The target is NTP pyrophosphohydrolase MazG putative catalytic core domain-containing protein.

Target sequence: MTLNTGIGEDTWATIERLKDWLDAKDNATPGEARLLRLLKIQEEVGEVAQAAMGAMNANPRKGHSHTWDDVQNELCDVILSSMVALATITPDAAKRFQERLDAVAERSLA

Starting minibinder sequence: SKEREFLRRLAREMWAANPKLRPLLAAMGLDEDSLYSILRILAPSQGVDFDSPDQAASFARRARRRLGILADAHAASQ

Backbone model:
Amino acid sequence: MTLNTGIGEDTWATIERLKDWLDAKDNATPGEARLLRLLKIQEEVGEVAQAAMGAMNANPRKGHSHTWDDVQNELCDVILSSMVALATITPDAAKRFQERLDAVAERSLA
Amino acid sequence: SKEREFLRRLAREMWAANPKLRPLLAAMGLDEDSLYSILRILAPSQGVDFDSPDQAASFARRARRRLGILADAHAASQ
Repeated sequence: MTLNTGIGEDTWATIERLKDWLDAKDNATPGEARLLRLLKIQEEVGEVAQAAMGAMNANPRKGHSHTWDDVQNELCDVILSSMVALATITPDAAKRFQERLDAVAERSLA
Repeated sequence: SKEREFLRRLAREMWAANPKLRPLLAAMGLDEDSLYSILRILAPSQGVDFDSPDQAASFARRARRRLGILADAHAASQ
């Protein structure tokens, strides 16, 4: 029996609901929404870097400013913001992601 | 409001100071007013307290840096 370890339809359905919520909240044009979602990914990548530096670098007086659990949370945010951005660009985000995952796996795991 | 005044000024300064922003925004069908609109959405989403000069300045640095990265990438692709 093969376990489903990919991103499931219920996860993408939740992402679509988050995208719809953002669309309603932001009242942004389509072009503005696309740029905002790209900028959000950059923000979250910066947060990963900040958390990683804080987890690795001890302050001599106060210890580490961050934990590796913080890094995990920020990585989740990079994933989530990227999924929302993809869903903003295409109505077929789940299919596009699966096609890309399959292509990378074929190339790298063969 | 203090937030709106700060963000309008920031959008104008960014538009004037970084010549690579106009081609980037134009390629996406956007203009200076769109830049202000984007900043209006970004600031609350990051929880910026505009009564704090340090937080406002930090937001401005992040906005300039992140849009600058996209503008540089666009310019390099031309």

All structures and binding effects described here are computed predictions, and none was measured.

The first candidate changes binder Ser37 to Asn in helix 3, where the serine only grazes target Glu32. The edit is predicted to strengthen binding. Asn37 rests against Glu32 and forms a hydrogen bond with it, probably because the slightly longer amide reaches an acidic group that the hydroxyl could not. This candidate becomes the parent sequence, the one on which further edits are made.

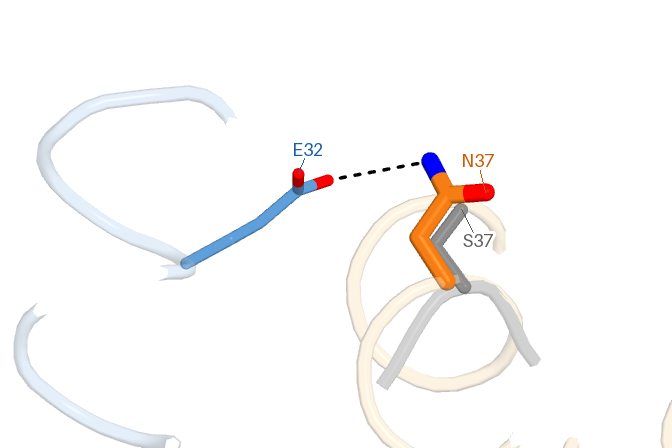
Ser37 to Asn beside target Glu32, with the old side chain in gray, the new one in orange and the target residue in blue. Throughout, dashed lines are the polar contacts of just the one model drawn; the discussion ignores those that don't recur across predictions.

In helix 4, binder Leu67 lies against target Leu35 and Leu39. Changing Leu67 to Phe reduces predicted binding, so the leucine stays. The ring touches the same two leucines, and contacts appear elsewhere, including hydrogen bonds from binder Arg40 to the backbone of target Asp26 and from binder Ser45 to target Lys40. These gains do not explain the loss, though a flat ring may fit here less comfortably than a branched chain.

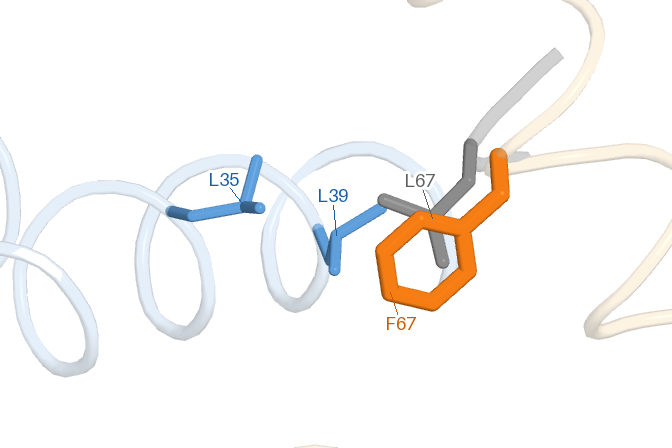
Leu67 to Phe, with target Leu35 and Leu39.

The next candidate combines Ser34 to Lys and Leu42 to Phe in binder helix 3. The serine hydrogen-bonds to target Glu32, and the leucine touches target Leu36. By the model, this candidate is far less likely to bind, and both edits are dropped. No reliable bound arrangement emerges. A lost hydrogen bond or crowding by the ring could contribute, but the pair does not separate these effects.

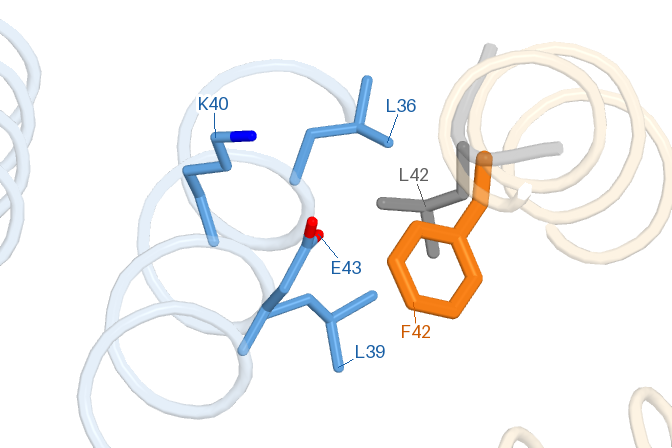
Leu42 to Phe, with target Leu36, Leu39, Lys40 and Glu43.

Binder Ile41, also in helix 3, contacts target Asp26 and Leu36. Ile41 to Lys is expected to hurt and is not kept. Lysine still touches both residues but gains no hydrogen bond to the aspartate. Its flexible, charged chain is probably a poorer cover for Leu36 than the compact hydrocarbon of isoleucine.

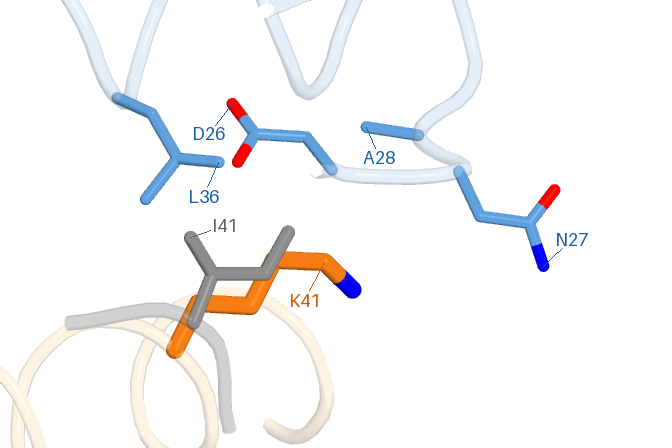
Ile41 to Lys, with target Asp26, Asn27, Ala28 and Leu36.

Binder edits Ile38 to Lys and Arg66 to Ser come together. Ile38, in helix 3, sits against target Glu32, Leu35 and Leu36. Arg66, in helix 4, touches target Gln42 and Glu43 and has a backbone hydrogen bond to the former. Predicted binding is greatly reduced, and the parent sequence stands. The binder cannot be placed with confidence. Burying a charge among leucines is a plausible cause, although the shortened side chain at 66 may share the blame.

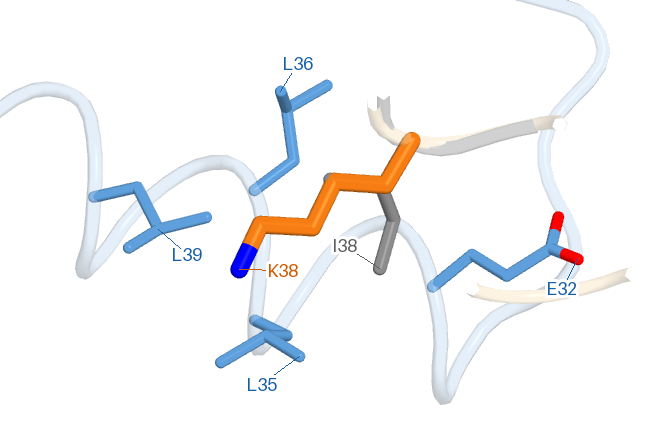
Ile38 to Lys, laid onto the earlier design's pose, with target Glu32, Leu35, Leu36 and Leu39.

Binder Asn37 to Phe replaces the amide that hydrogen-bonds to target Glu32. The candidate ranks far worse and is set aside. The model finds no dependable complex. A phenyl ring cannot donate that hydrogen bond, and it would probably press nonpolar bulk against a carboxylate that prefers water or a polar partner.

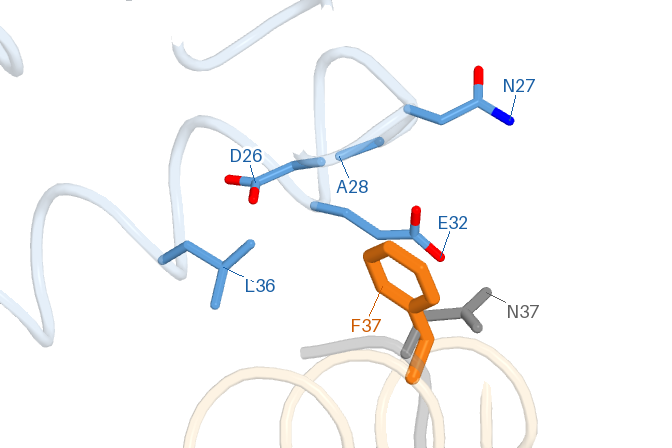
Asn37 to Phe, with target Asp26, Asn27, Ala28, Glu32 and Leu36.

Binder Ser52 lies in a loop and has no lasting contact with the target. With Ser52 to Asp, predicted binding is essentially unchanged, and the serine is retained. The aspartate likewise finds no steady partner, which probably explains why its charge matters little. An added contact between binder Leu42 and target Lys40 brings no evident benefit.

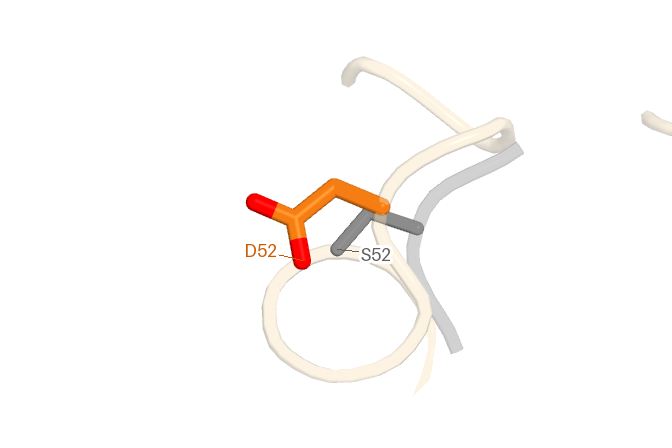
Ser52 to Asp, with no target residue near enough to be drawn.

Leu67 to Trp puts the largest aromatic side chain where the binder's leucine meets target Leu35 and Leu39. It is predicted to weaken binding and is not adopted. Trp67 touches only Leu35. Binder Met28 also loses target Leu35, binder Leu42 loses target Leu36, and the backbone hydrogen bond between binder Arg66 and target Gln42 disappears. Such scattered losses suggest that the ring disturbs how the helices sit.

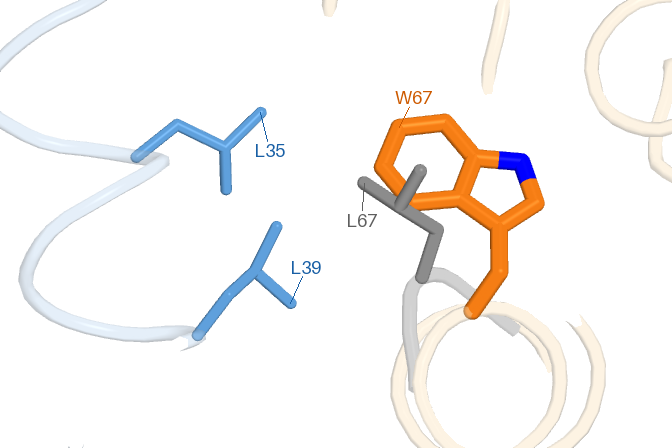
Leu67 to Trp, with target Leu35 and Leu39.

Binder Leu42 to Val shortens a side chain that rests on target Leu36. The candidate ranks about the same, so the parent sequence is left as it is. Valine only brushes Leu36, which suggests that close packing at this position contributes little.

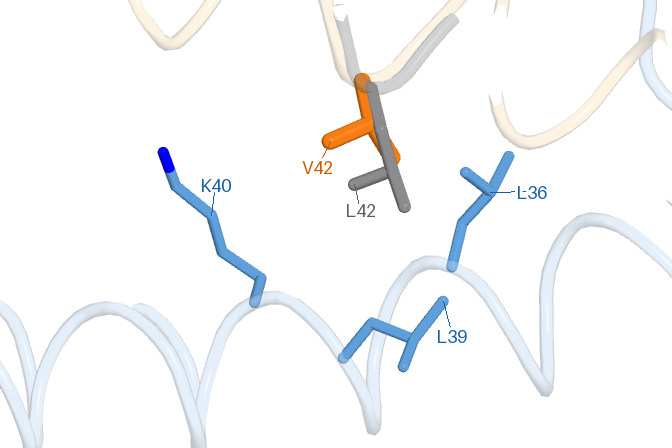
Leu42 to Val, with target Leu36, Leu39 and Lys40.

Binder Ile38 to Leu moves a methyl branch within the side chain that meets target Glu32, Leu35 and Leu36. Predicted binding is reduced, and isoleucine stays. Leucine has the same neighbors, so the contacts alone give no explanation. The site may be sensitive to shape as well as hydrophobicity, favoring a branch close to the backbone.

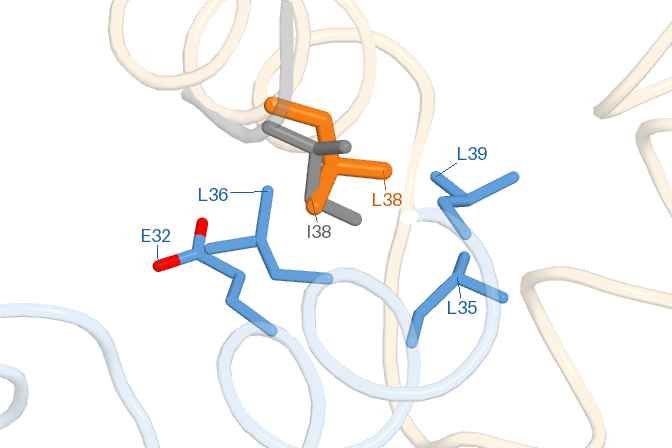
Ile38 to Leu, with target Glu32, Leu35, Leu36 and Leu39.

In helix 4, binder Leu70 leans on target Leu39. Leu70 to Ser is expected to hurt severely and is discarded. The prediction no longer settles on a credible bound position. A small hydroxyl side chain would leave Leu39 poorly covered, so this pairing of leucines is probably an important hydrophobic anchor.

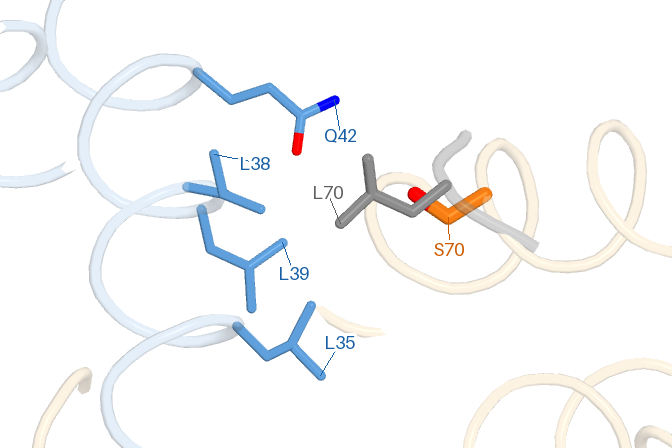
Leu70 to Ser, with target Leu35, Leu38, Leu39 and Gln42.

Another candidate changes binder Ile38 to Arg, again at the position touching target Glu32, Leu35 and Leu36. It ranks far worse and is not carried forward. Its placement on the target is uncertain. Arginine could in principle pair with the glutamate, but that prospect apparently cannot repay the loss of a closely fitted nonpolar group beside the two leucines.

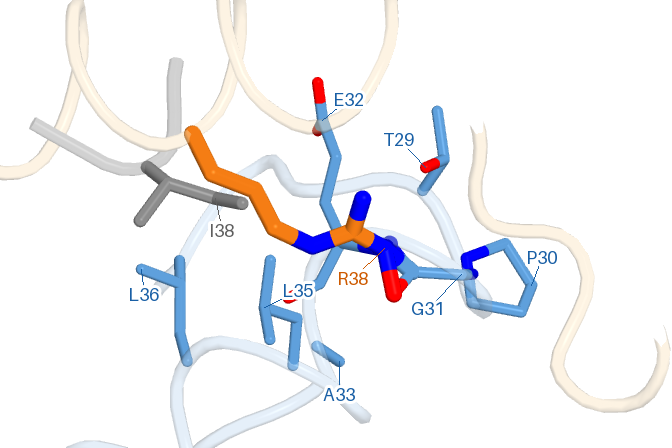
Ile38 to Arg, with nearby target residues including Glu32, Leu35 and Leu36.

Binder Asn37 to Met exchanges the hydrogen-bonding partner of target Glu32 for a flexible thioether. By the model, the candidate is much less likely to bind, and asparagine remains. Met37 makes only glancing contact with Glu32, and the hydrogen bond is gone. Together with the serine and phenylalanine results, this suggests that the position needs both a polar donor and enough reach.

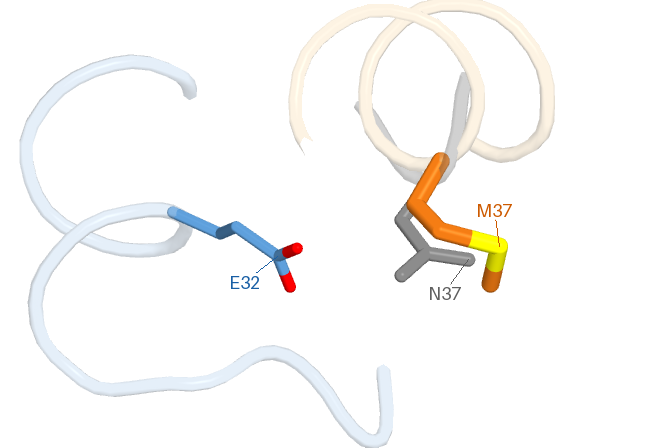
Asn37 to Met beside target Glu32.

Binder Leu42 to Met removes the branch from the side chain lying on target Leu36. Predicted binding is about the same, and the edit is not taken up. Methionine lightly touches target Leu36 and Leu39. As with valine, looser contact seems to cost little here.

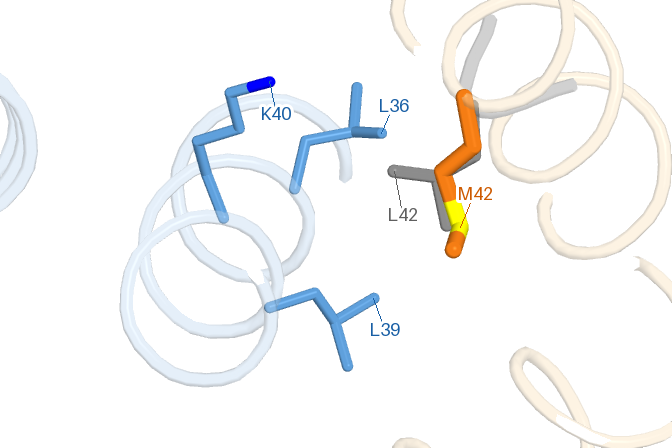
Leu42 to Met, with target Leu36, Leu39 and Lys40.

Ile41 to Asn and Leu70 to Gln place amides at two binder positions, the first in contact with target Asp26 and Leu36 and the second with target Leu39. The pair is predicted to weaken binding greatly, and neither edit is kept. No trustworthy complex is obtained. Both edits probably remove nonpolar cover from target leucines, in line with the earlier results at these positions, but their separate shares are unknown.

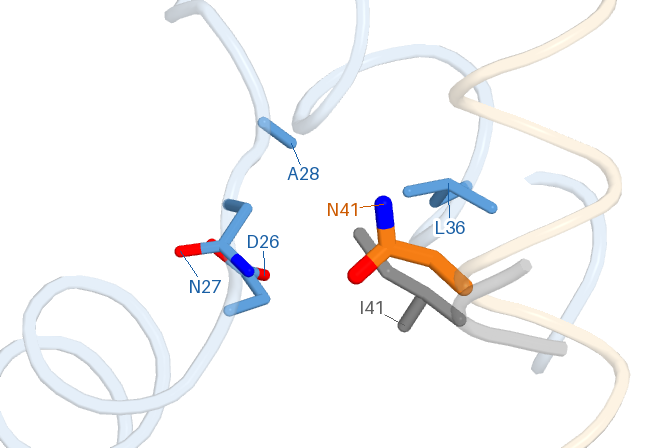
Ile41 to Asn, with target Asp26, Asn27, Ala28 and Leu36.

In helix 2 of the parent sequence, Met28 lies against target Arg34 and Leu35. With Met28 to Gln, predicted binding is improved. Gln28 hydrogen-bonds to Arg34, while neither it nor binder Leu67 keeps contact with Leu35 in this model. The amide oxygen is a good acceptor for arginine, and that pairing probably outweighs the lost packing. The parent sequence now carries Gln28 and Asn37.

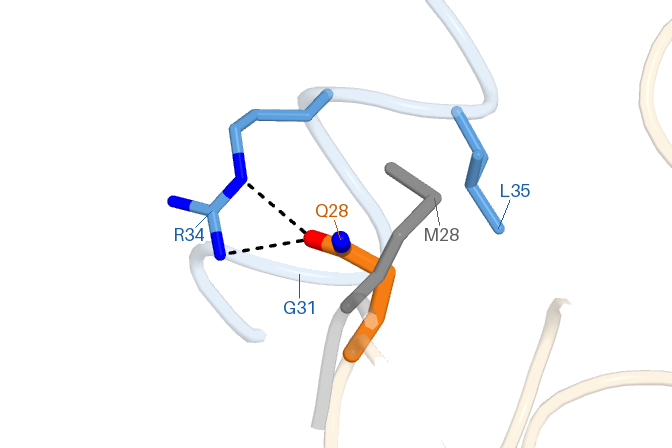
Met28 to Gln, with target Gly31, Arg34 and Leu35.

Binder Ser34 to Lys is now made alone, replacing a serine that touches and hydrogen-bonds to target Glu32. The candidate ranks worse, so serine is retained. Lysine stays against Glu32 without the hydrogen bond. Opposite charge appears insufficient when a side chain is too long to sit well beside its partner.

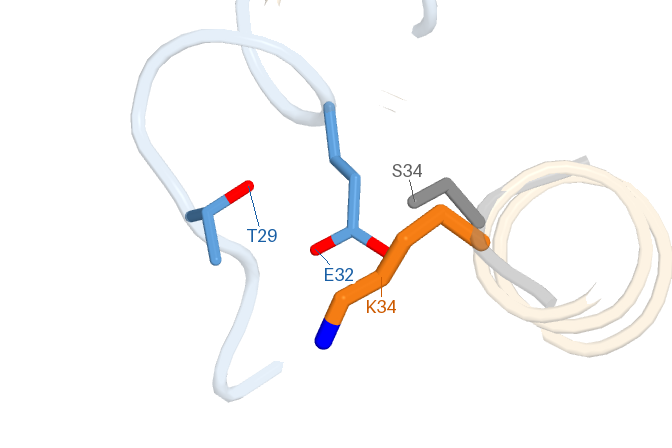
Ser34 to Lys, with target Thr29 and Glu32.

Leu42 to Gln and Pro44 to Ser are paired in binder helix 3. In the current parent sequence, the leucine touches target Leu36 and Leu39, while the proline has no persistent target contact. The combination is expected to help, and both edits join the parent sequence. Binder Gln42 only skims the two leucines and Ser44 has no steady partner, but binder Ser45 gains a hydrogen bond to target Lys40. Removing proline may relax the helix, or glutamine may suit the edge of the interface. Neither edit can be credited alone.

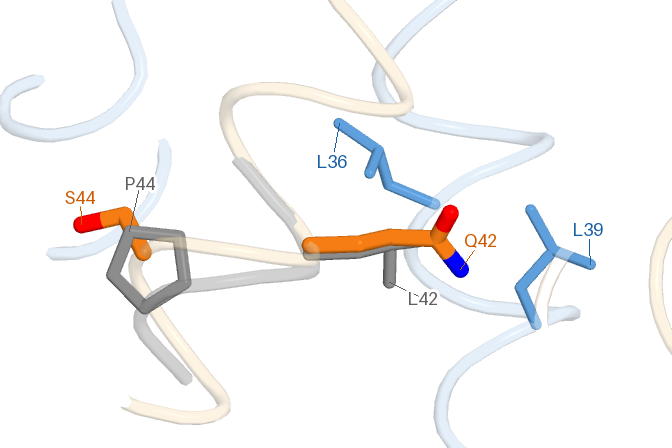
Leu42 to Gln and Pro44 to Ser, with target Leu36 and Leu39.

Binder Ser34 to His replaces a serine that, in this parent sequence, touches target Glu32 without a modelled hydrogen bond. The edit is predicted to weaken binding and is left out. Histidine also touches Glu32, so the contacts do not account for the difference. Since lysine fares worse too, small size may be what this position favors.

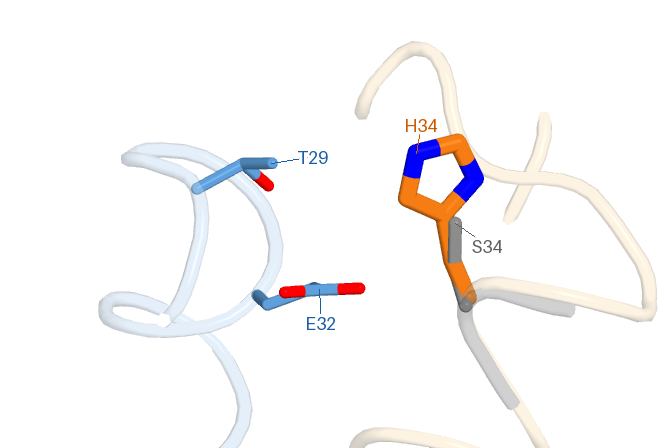
Ser34 to His, with target Thr29 and Glu32.

The best design overall carries Met28 to Gln, Ser37 to Asn, Leu42 to Gln and Pro44 to Ser. It ranks far better than the starting sequence, and its interface is predicted with confidence.

Final sequence: SKEREFLRRLAREMWAANPKLRPLLAAQGLDEDSLYNILRIQASSQGVDFDSPDQAASFARRARRRLGILADAHAASQ

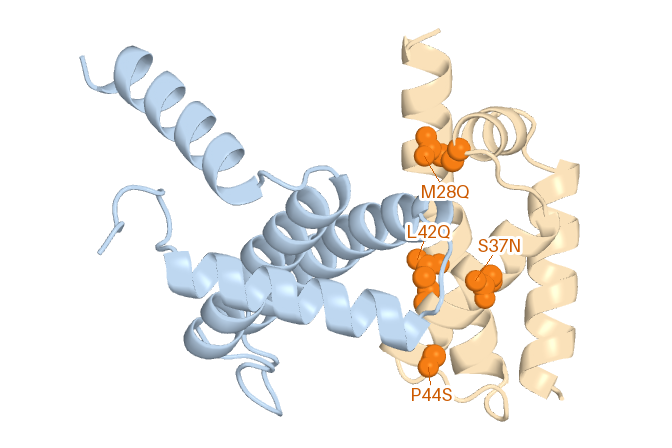
The whole final complex, with the target in pale blue, the binder in pale orange and the side chains that differ from the start as orange spheres.

The predictions favor a binder that covers target Leu35, Leu36 and Leu39 with aliphatic side chains. Binder Ile38, Ile41, Leu67 and Leu70 supply that cover, together with the unvaried Leu30. Shape appears to matter, since even leucine ranks below isoleucine at 38.

Around this patch, the predictions favor well-placed polar groups: binder Asn37 for target Glu32, binder Gln28 for target Arg34, and a small serine at binder position 34. The modelled interface also joins binder Ser45 to target Lys40, binder Gln46 to target Glu43, and binder Arg66 and Ile69 to target Gln42, although no single edit tests these contacts. Binder position 42 tolerates valine or methionine, and glutamine there is favored in combination with Ser44. Loop position 52 accepts serine or aspartate alike.

On the binder, the predictions argue against positive charge at 38 or 41, a polar residue at 70, aromatic rings at 67, nonpolar side chains at 37 and larger side chains at 34.